Designing a minibinder against nitrogen regulation protein NR(I)

The site on nitrogen regulation protein NR(I) from Symmachiella dynata poses a problem of mixed chemistry. Aromatic rings on a helix lie beside acidic, basic and neutral polar groups, so a binder has to cover greasy surface while accommodating the charges around it. All structures and outcomes here are computed predictions, and none has been tested experimentally.

Target: MSMKPFCDRADTLIANYNTQHTVLIIDDDPDITLCLEMVLANYDVNVIRDYGGHFGAWDAAQNTPDVIITDIAMPNGDGQLVLQSVKSEQQTADIPVLVLTGQRDESLASQLRQLGAACILYKPVHYQSLLNEILKHVPLRKLHGAMANSNRT

Starting binder, 68 residues: MDLFFRIMDAIARLVDEELERSGLPANSRAGQKFYNEALRGGKEIFHEIWKSASREELERLYEALRRA

Modelled complex:
């Protein structure tokens, strides 16, 4: 009993030290997804970009990202789909979802918090502030030298 | 949902097979870039189909992807 938990914990610590984290960004505006990806290029992170809620929900299920950033006001009306889908499934319910919105509507904000949004941020986006919010939820390792250059490719 | 996800699963399997044929290691930056770019291409094609296709057409798409 005690030896197995120790071995599992050691494997987890080794995996966390060497495991690249994943950030999922869902927004139909390429300026937002590309700019955040560029800011994240200084970190050891796998970035997945999606332009719709159905694709985002699929990627959340497939990749179990460490954090999801999603726009709510996407053209197909599927903006809340990601939040609802992620929070309703046991394997993904604990993934923090950060919502970007251009709507400063407290009733909407309250609904999103009740659905489980970890944070609501308002457009226009201050990318350093968004990065700081991401870092509260996932311990991204900042890259130095040669590894930072490889993220750029 | 189930049909959308089944089609996406089939697309992802085909992308995994292309990555394997490319010789790029899956756990490398180049392999991850290859996978992400190929999957994005498949998503864009599927998105255009998804917007207007009937359920019957989507089921035929799934079967074709599954057998590829």
């Amino acid at each position: 009993m005690s030896m197995k938990p120790f071995c599992d914990r050691a494997d987890t610590l080794i995996a966390n030290y060497n495991t690249q984290h994943t950030v999922l960004i869902i927004d139909d505006d390429p300026d937002i997804t590309l700019c955040l990806e560029m800011v994240l290029a200084n970190y050891d992170v796998n970035v997945i970009r999606d332009y719709g809620g159905h694709f985002g929900a699929w990627d959340a299920a497939q990749n179990t990202p460490d954090v999801i950033i999603t726009d709510i006001a996407m053209p197909n009306g599927d903006g809340q789909l990601v939040l609802q889908s992620v929070k309703s499934e046991q394997q993904t319910a604990d993934i923090p979802v950060l919502v970007l919105t251009g709507q400063r509507d407290e009733s909407l904000a309250s609904q999103l918090r009740q659905l489980g949004a970890a944070c609501i941020l308002y457009k226009p986006v201050h990318y350093q502030s968004l990065l700081n919010e991401i870092l509260k939820h996932v311990p991204l390792r900042k890259l130095h030298g040669a590894m930072a250059n490889s993220n750029r490719t | 949902m189930d049909l959308f996800f089944r089609i996406m699963d089939a697309i992802a399997r085909l992308v995994d097979e292309e990555l394997e044929r490319s010789g790029l290691p899956a756990n490398s930056r180049a392999g991850q870039k290859f996978y992400n770019e190929a999957l994005r291409g498949g998503k864009e094609i599927f998105h255009e189909i998804w917007k207007s296709a009937s359920r019957e057409e989507l089921e035929r798409l799934y079967e074709a992807l599954r057998r590829a």

The binder faces the site with its first and second helices. Each variant is made from, and compared with, the baseline, meaning the best design so far. Mutations are always in the binder.

Problem. L39, on the binder's second helix, packs against target W58. Categorise L to Q at position 39 by its predicted effect: affinity-enhancing, affinity-reducing, or affinity-neutral.

Solution. Affinity-neutral, as predicted. Glutamine only grazes W58, which suggests that close packing here is dispensable if the replacement is uncharged and similar in size. The baseline keeps L39.

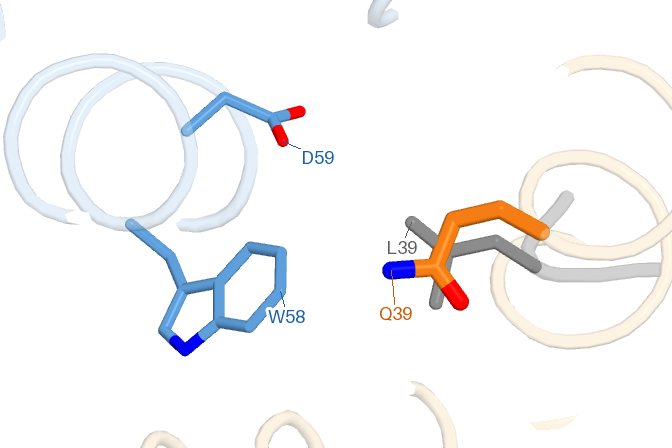
L to Q at position 39 beside target W58 and D59, with the old side chain gray, the new one orange and target residues blue. The close-ups each come from a single predicted structure, whose polar contacts are dashed; a bond that most other predictions lack is treated as absent in the text.

Problem. The same leucine, against target W58, changes from L to D at position 39. Tag the predicted binding with one of: better, worse, tie.

Solution. Far worse. No reliable bound arrangement emerges. Since glutamine is tolerated, the likely trouble is a short, negatively charged side chain beside the tryptophan ring and the target's acidic D59.

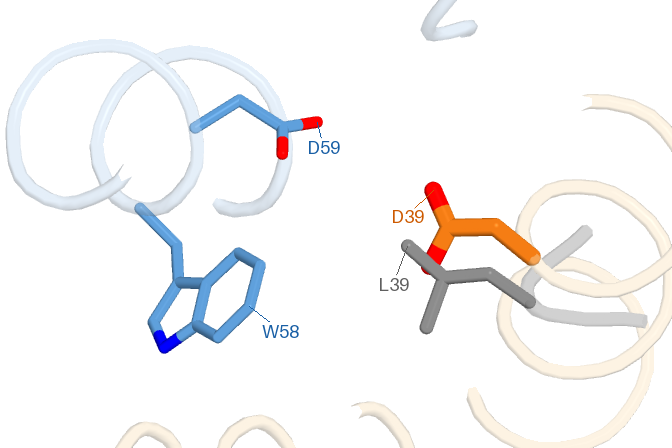
L to D at position 39, with target W58 and D59.

Problem. Binder F4 packs on target H54 and F55, F5 on A57 and W58, and F46 on F55. Binder K43 touches F55 and forms salt bridges with D50 and D59. Rate this combination for predicted binding: F to M at position 4, F to Y at 5, K to E at 43 and F to Y at 46.

Solution. Very harmful, most likely. The binder cannot be placed with confidence. Putting an acid between the target's aspartates is a plausible cause, but no mutation is isolated.

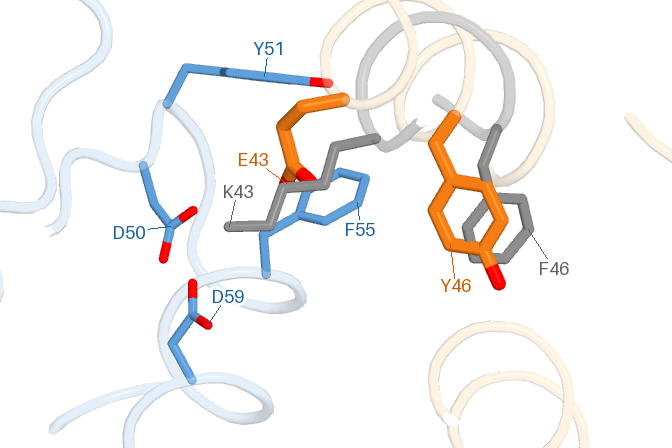
K to E at position 43 and F to Y at 46, laid onto the earlier design's pose, with target D50, Y51, F55 and D59.

Problem. Q32, on the binder's second helix, brushes target Q20 and N46. Is Q to R at position 32 expected to be affinity-enhancing, affinity-reducing, or affinity-neutral?

Solution. Affinity-enhancing, by prediction. The binder shifts on the target, yet the arginine makes no steady contact, so the contacts do not explain the gain. This variant becomes the baseline.

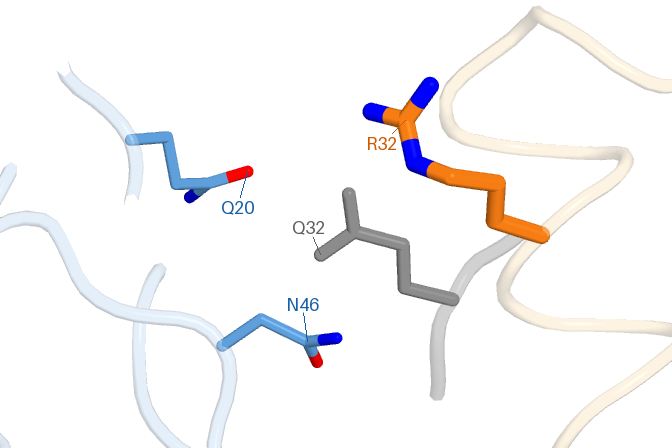
Q to R at position 32, with target Q20 and N46.

Problem. Binder F4 rests on target H54 and F55, D9 hydrogen-bonds to W58, L39 packs on W58, and R29 currently has no steady partner. Tag as better, worse or tie the variant with F to E at position 4, D to Y at 9, R to E at 29 and L to F at 39.

Solution. Predicted binding is much worse, with no dependable docking. A charge against aromatic rings and a lost hydrogen bond could both contribute, though their shares are unknown.

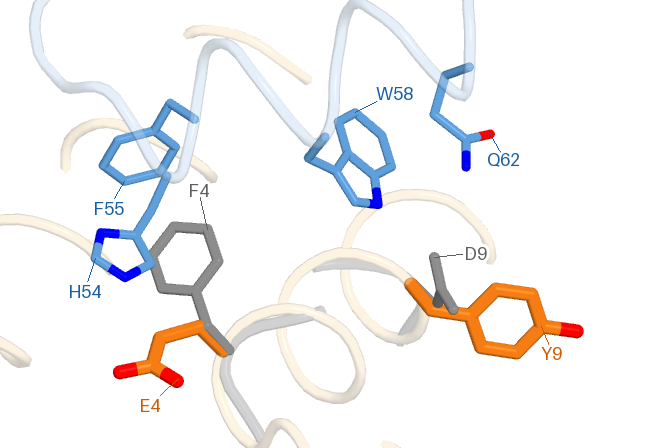
D to Y at position 9 and F to E at 4, laid onto the earlier design's pose, with target H54, F55, W58 and Q62.

Problem. M8, on the binder's first helix, lies against both target F55 and W58. Rate M to Q at position 8 as a modification to predicted binding.

Solution. Severely harmful, most likely, as the modelled complex becomes uncertain. Glutamine is about as long as methionine, so polarity is the probable cause: an amide against these rings would give up water with little in return.

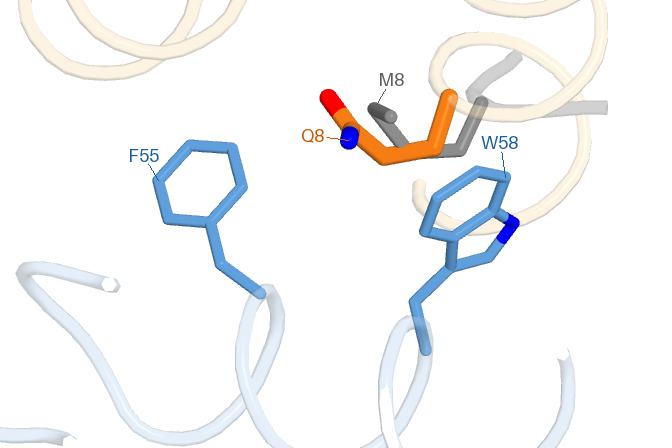
M to Q at position 8, with target F55 and W58.

Problem. Binder M1, in the opening loop, grazes target H54. F5 packs on target A57 and W58, M8 on F55 and W58, and H47 on F55. Categorise the predicted effect on affinity of M to H at position 1, F to V at 5, M to W at 8 and H to Y at 47.

Solution. Strongly affinity-reducing in the prediction, which finds no settled placement. Valine may leave a gap and tryptophan may crowd the rings, but the combined result cannot single out either.

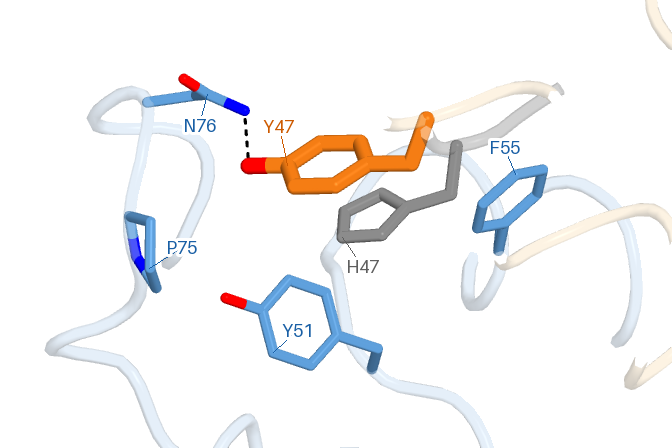
H to Y at position 47, with target Y51, F55, P75 and N76.

Problem. F4, on the binder's first helix, covers target H54 and F55. Tag the variant with F to L at position 4 for predicted binding: better, worse, tie.

Solution. Worse. Leucine still meets H54 but loses F55, and the binder moves. Hydrophobicity alone seems insufficient here, and the broad phenyl ring probably helps by spanning both residues.

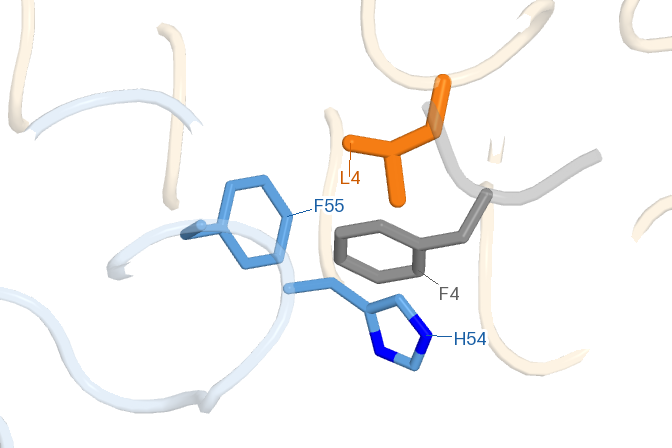
F to L at position 4, with target H54 and F55.

Problem. Binder A12 packs on target W58, R40 sits near the like charge of target R49, and E17 and K51 have no steady contacts. Rate the predicted effect of A to R at position 12, E to R at 17, R to E at 40 and K to Q at 51.

Solution. Very harmful, most likely. In a shifted pose, binder R12 packs on W58 and hydrogen-bonds to Q62, Q51 bonds to target N76, E40 skims R49 and Y51, and R17 stays unengaged. These reasonable-looking contacts leave the loss unexplained.

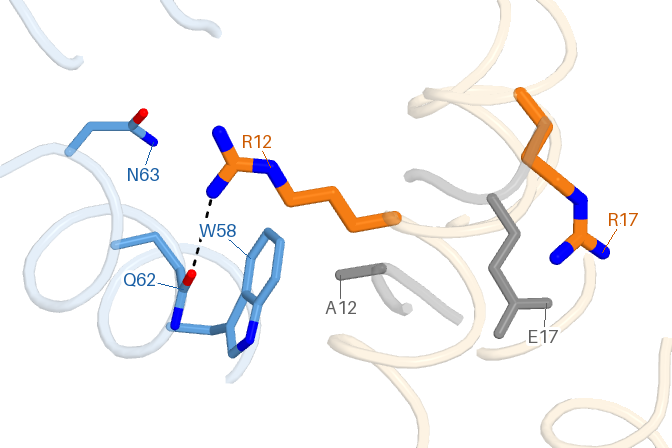
A to R at position 12 and E to R at 17, with target W58, Q62 and N63.

Problem. D9, on the binder's first helix, hydrogen-bonds to target W58. Categorise D to F at position 9 as predicted to enhance affinity, reduce it, or leave it unchanged.

Solution. A large predicted reduction, with no trustworthy pose. Phenylalanine cannot replace aspartate as an acceptor for the tryptophan's ring NH, and its bulk may also interfere. A nearby aromatic residue does not necessarily call for an aromatic partner.

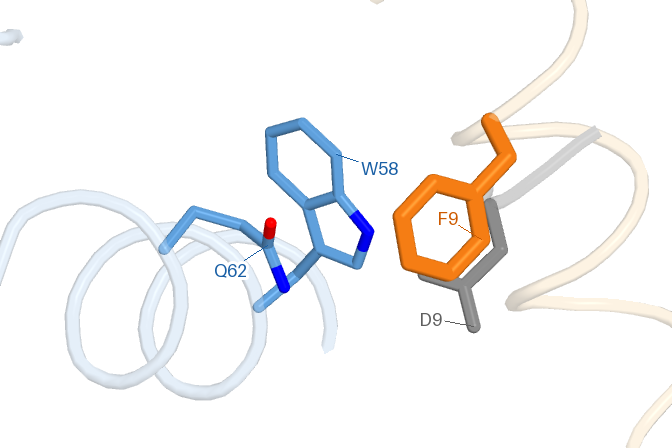
D to F at position 9, with target W58 and Q62.

Problem. R40, on the binder's second helix, lies close to target R49, also positive. Tag R to Q at position 40 for predicted binding: better, worse, tie.

Solution. Far better. Glutamine only lightly touches R49 and Y51, but the binder repositions: its R29 forms a salt bridge with target D44, while R32 and K33 bond to the backbone of target Q20 and S150, respectively. Relieving repulsion probably lets the helix settle. The earlier glutamate also removed this positive charge, but came with other mutations that could mask any benefit. Q40 joins the baseline.

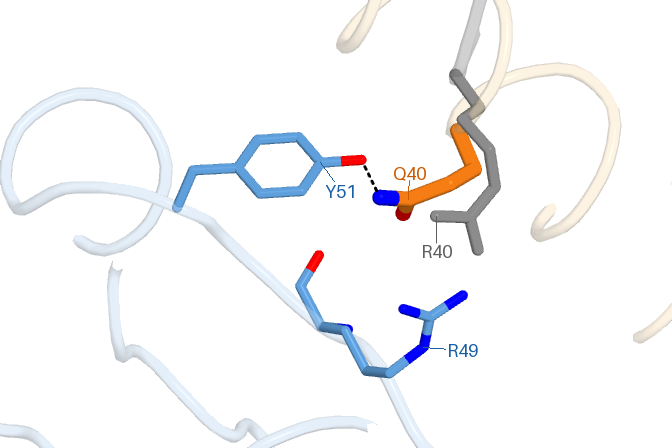
R to Q at position 40, with target R49 and Y51.

Problem. Binder D9 bonds to target W58, A12 packs on W58, R29 touches Q20 and pairs with D44, and N36 bonds to N46. Rate for predicted binding D to E at position 9, A to L at 12, R to L at 29 and N to D at 36.

Solution. Very harmful, most likely, and no convincing complex forms. Leucine cannot keep the salt bridge, and the other mutations may disturb hydrogen bonding or fit. The blame cannot be divided.

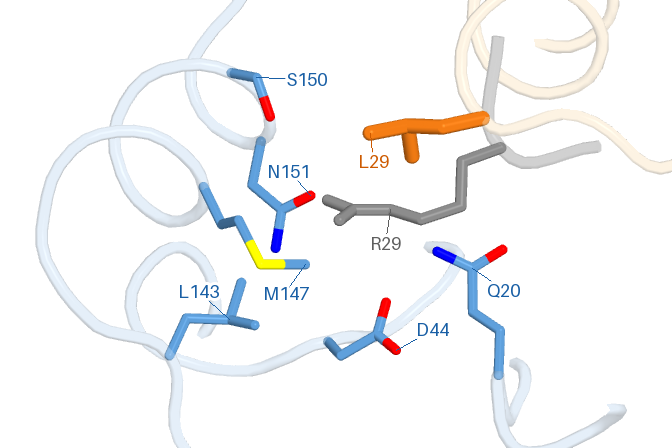
R to L at position 29, laid onto the earlier design's pose, with target Q20, D44, L143, M147, S150 and N151.

Problem. H47, on the binder's second helix, packs against target Y51 and F55. Categorise the expected effect of H to R at position 47 on affinity.

Solution. Affinity-reducing, as modelled. Arginine touches both rings and adds a hydrogen bond to the Y51 backbone, but binder E44 loses its packing on Y51. The compact histidine perhaps shares this space more easily.

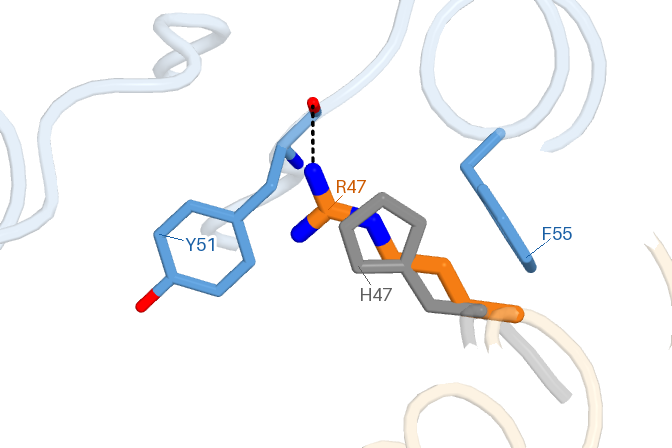
H to R at position 47, with target Y51 and F55.

Problem. Binder A12 and L39 pack on target W58, E37 grazes T153, and W50 has no steady contact. Tag as better, worse or tie the variant with A to R at position 12, E to R at 37, L to M at 39 and W to R at 50.

Solution. Better in predicted binding, and all these mutations enter the baseline. R12 and M39 pack on W58, R12 bonds to Q62, R50 skims H54 and N76, and R37 has no steady partner. Elsewhere, binder R32 gains packing on target N46, and N36 and Q40 bond to the backbone of V47 and R49, respectively, while F5 loses A57. Closer engagement of this target strand may help, but no mutation earns individual credit. R12 makes the same contacts in the earlier, much poorer variant.

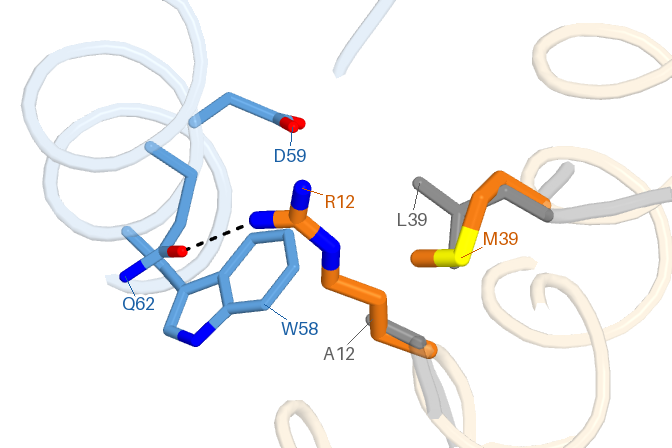
A to R at position 12 and L to M at 39, with target W58, D59 and Q62.

Problem. E44, on the binder's second helix, packs on and hydrogen-bonds to target Y51. Rate E to M at position 44 as a modification to predicted binding.

Solution. Neutral, most likely. Methionine keeps the packing without the hydrogen bond, suggesting that covering the ring is enough. The baseline retains E44.

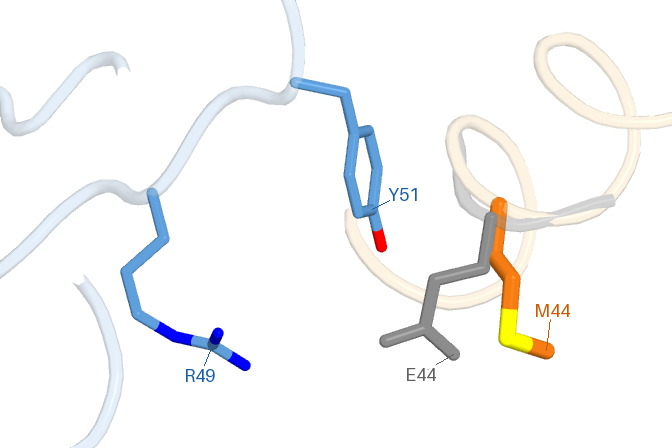
E to M at position 44, with target R49 and Y51.

Problem. Binder M39 rests against target W58. Categorise M to Y at position 39 by its predicted effect on affinity.

Solution. Sharply affinity-reducing, as computed. Tyrosine packs on and bonds to target D59 instead. Binder D9 now packs on W58 but loses its hydrogen bond, and the bonds from R12 to Q62 and from R29 to the N18 backbone disappear. The rigid ring probably disrupts a space that accepts leucine, glutamine or methionine.

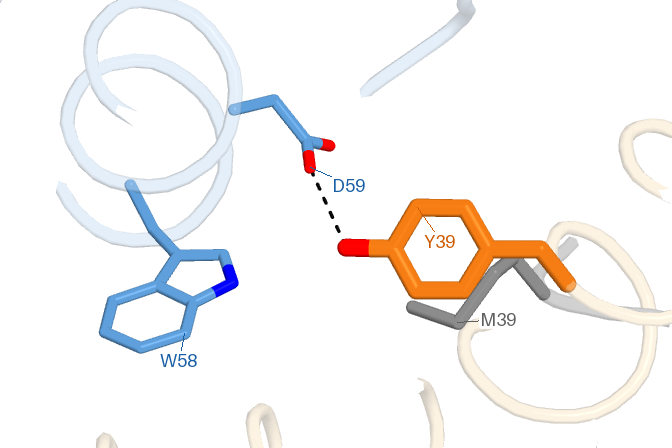
M to Y at position 39, with target W58 and D59.

Problem. Binder R32 hydrogen-bonds to the side chain and backbone of target Q20 and packs on N46. Tag R to K at position 32 for predicted binding: better, worse, tie.

Solution. A tie. Lysine keeps the side-chain bond and the packing, although the Q20 backbone bond goes, as does that between binder Q40 and the target R49 backbone. Either long, positive residue appears adequate. R32 stays.

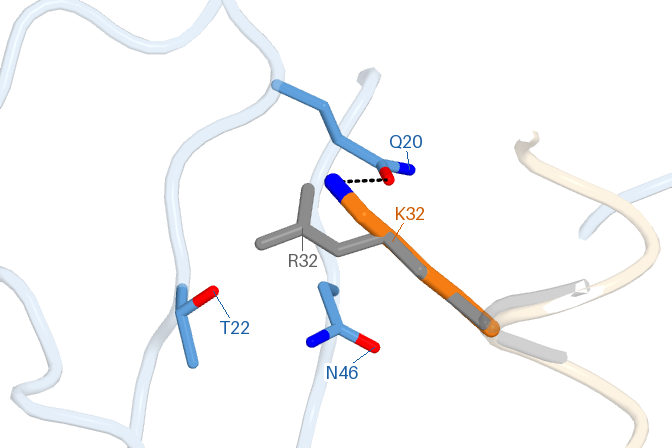
R to K at position 32, with target Q20, T22 and N46.

Problem. F46, on the binder's second helix, packs on target F55. Rate F to W at position 46 as a modification to predicted binding.

Solution. Harmful, most likely. Tryptophan still meets F55, but binder Q40 loses its bond to the target R49 backbone. That bond also vanishes in the lysine tie, so it is an incomplete explanation, and the larger ring may simply fit less well.

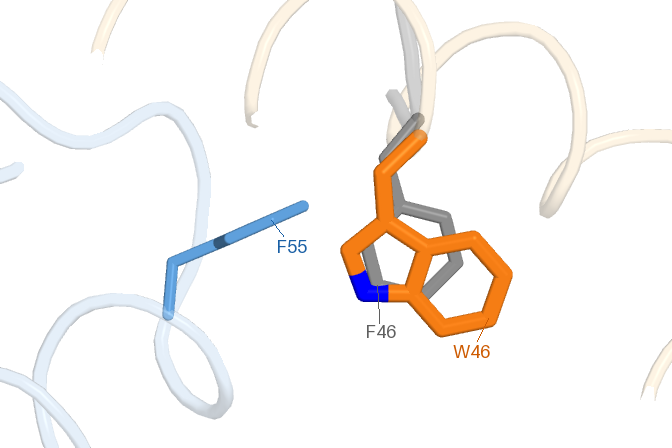
F to W at position 46, with target F55.

The best design overall carries R12, R32, R37, M39, Q40 and R50. Its modelled interface is confident, and its predicted binding is far better than that of the starting binder.

Final binder: MDLFFRIMDAIRRLVDEELERSGLPANSRAGRKFYNRAMQGGKEIFHEIRKSASREELERLYEALRRA

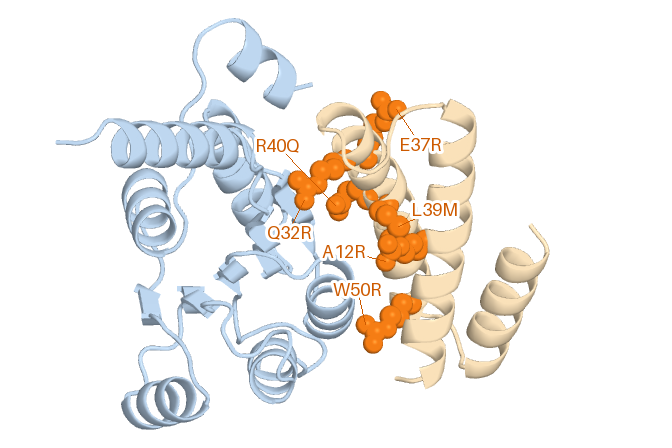
The whole final complex, with the target pale blue, the binder pale orange and side chains that differ from the start as orange spheres.

For this target, the predictions favor close hydrophobic cover of H54, F55 and W58, with phenylalanine at binder positions 4 and 46, methionine at 8 and histidine at 47. F5 also packs here, though it is never changed alone. Position 9 appears to need a small hydrogen-bond acceptor for W58, and position 39 an uncharged, non-aromatic side chain of moderate size. Position 44 can cover target Y51 with either glutamate or methionine.

Around the rings, the predictions favor neutral glutamine at binder position 40, facing target R49, and arginine or lysine at 32. The best design also pairs K43 with target D50 and D59, R29 with D44, R12 with Q62 and N36 with the N46 strand, although none of these is tested singly. The choices to avoid are a positive charge facing R49, a polar amide at 8, aspartate at 39, bulky rings at 9 or 39, leucine at 4, tryptophan at 46 and arginine at 47.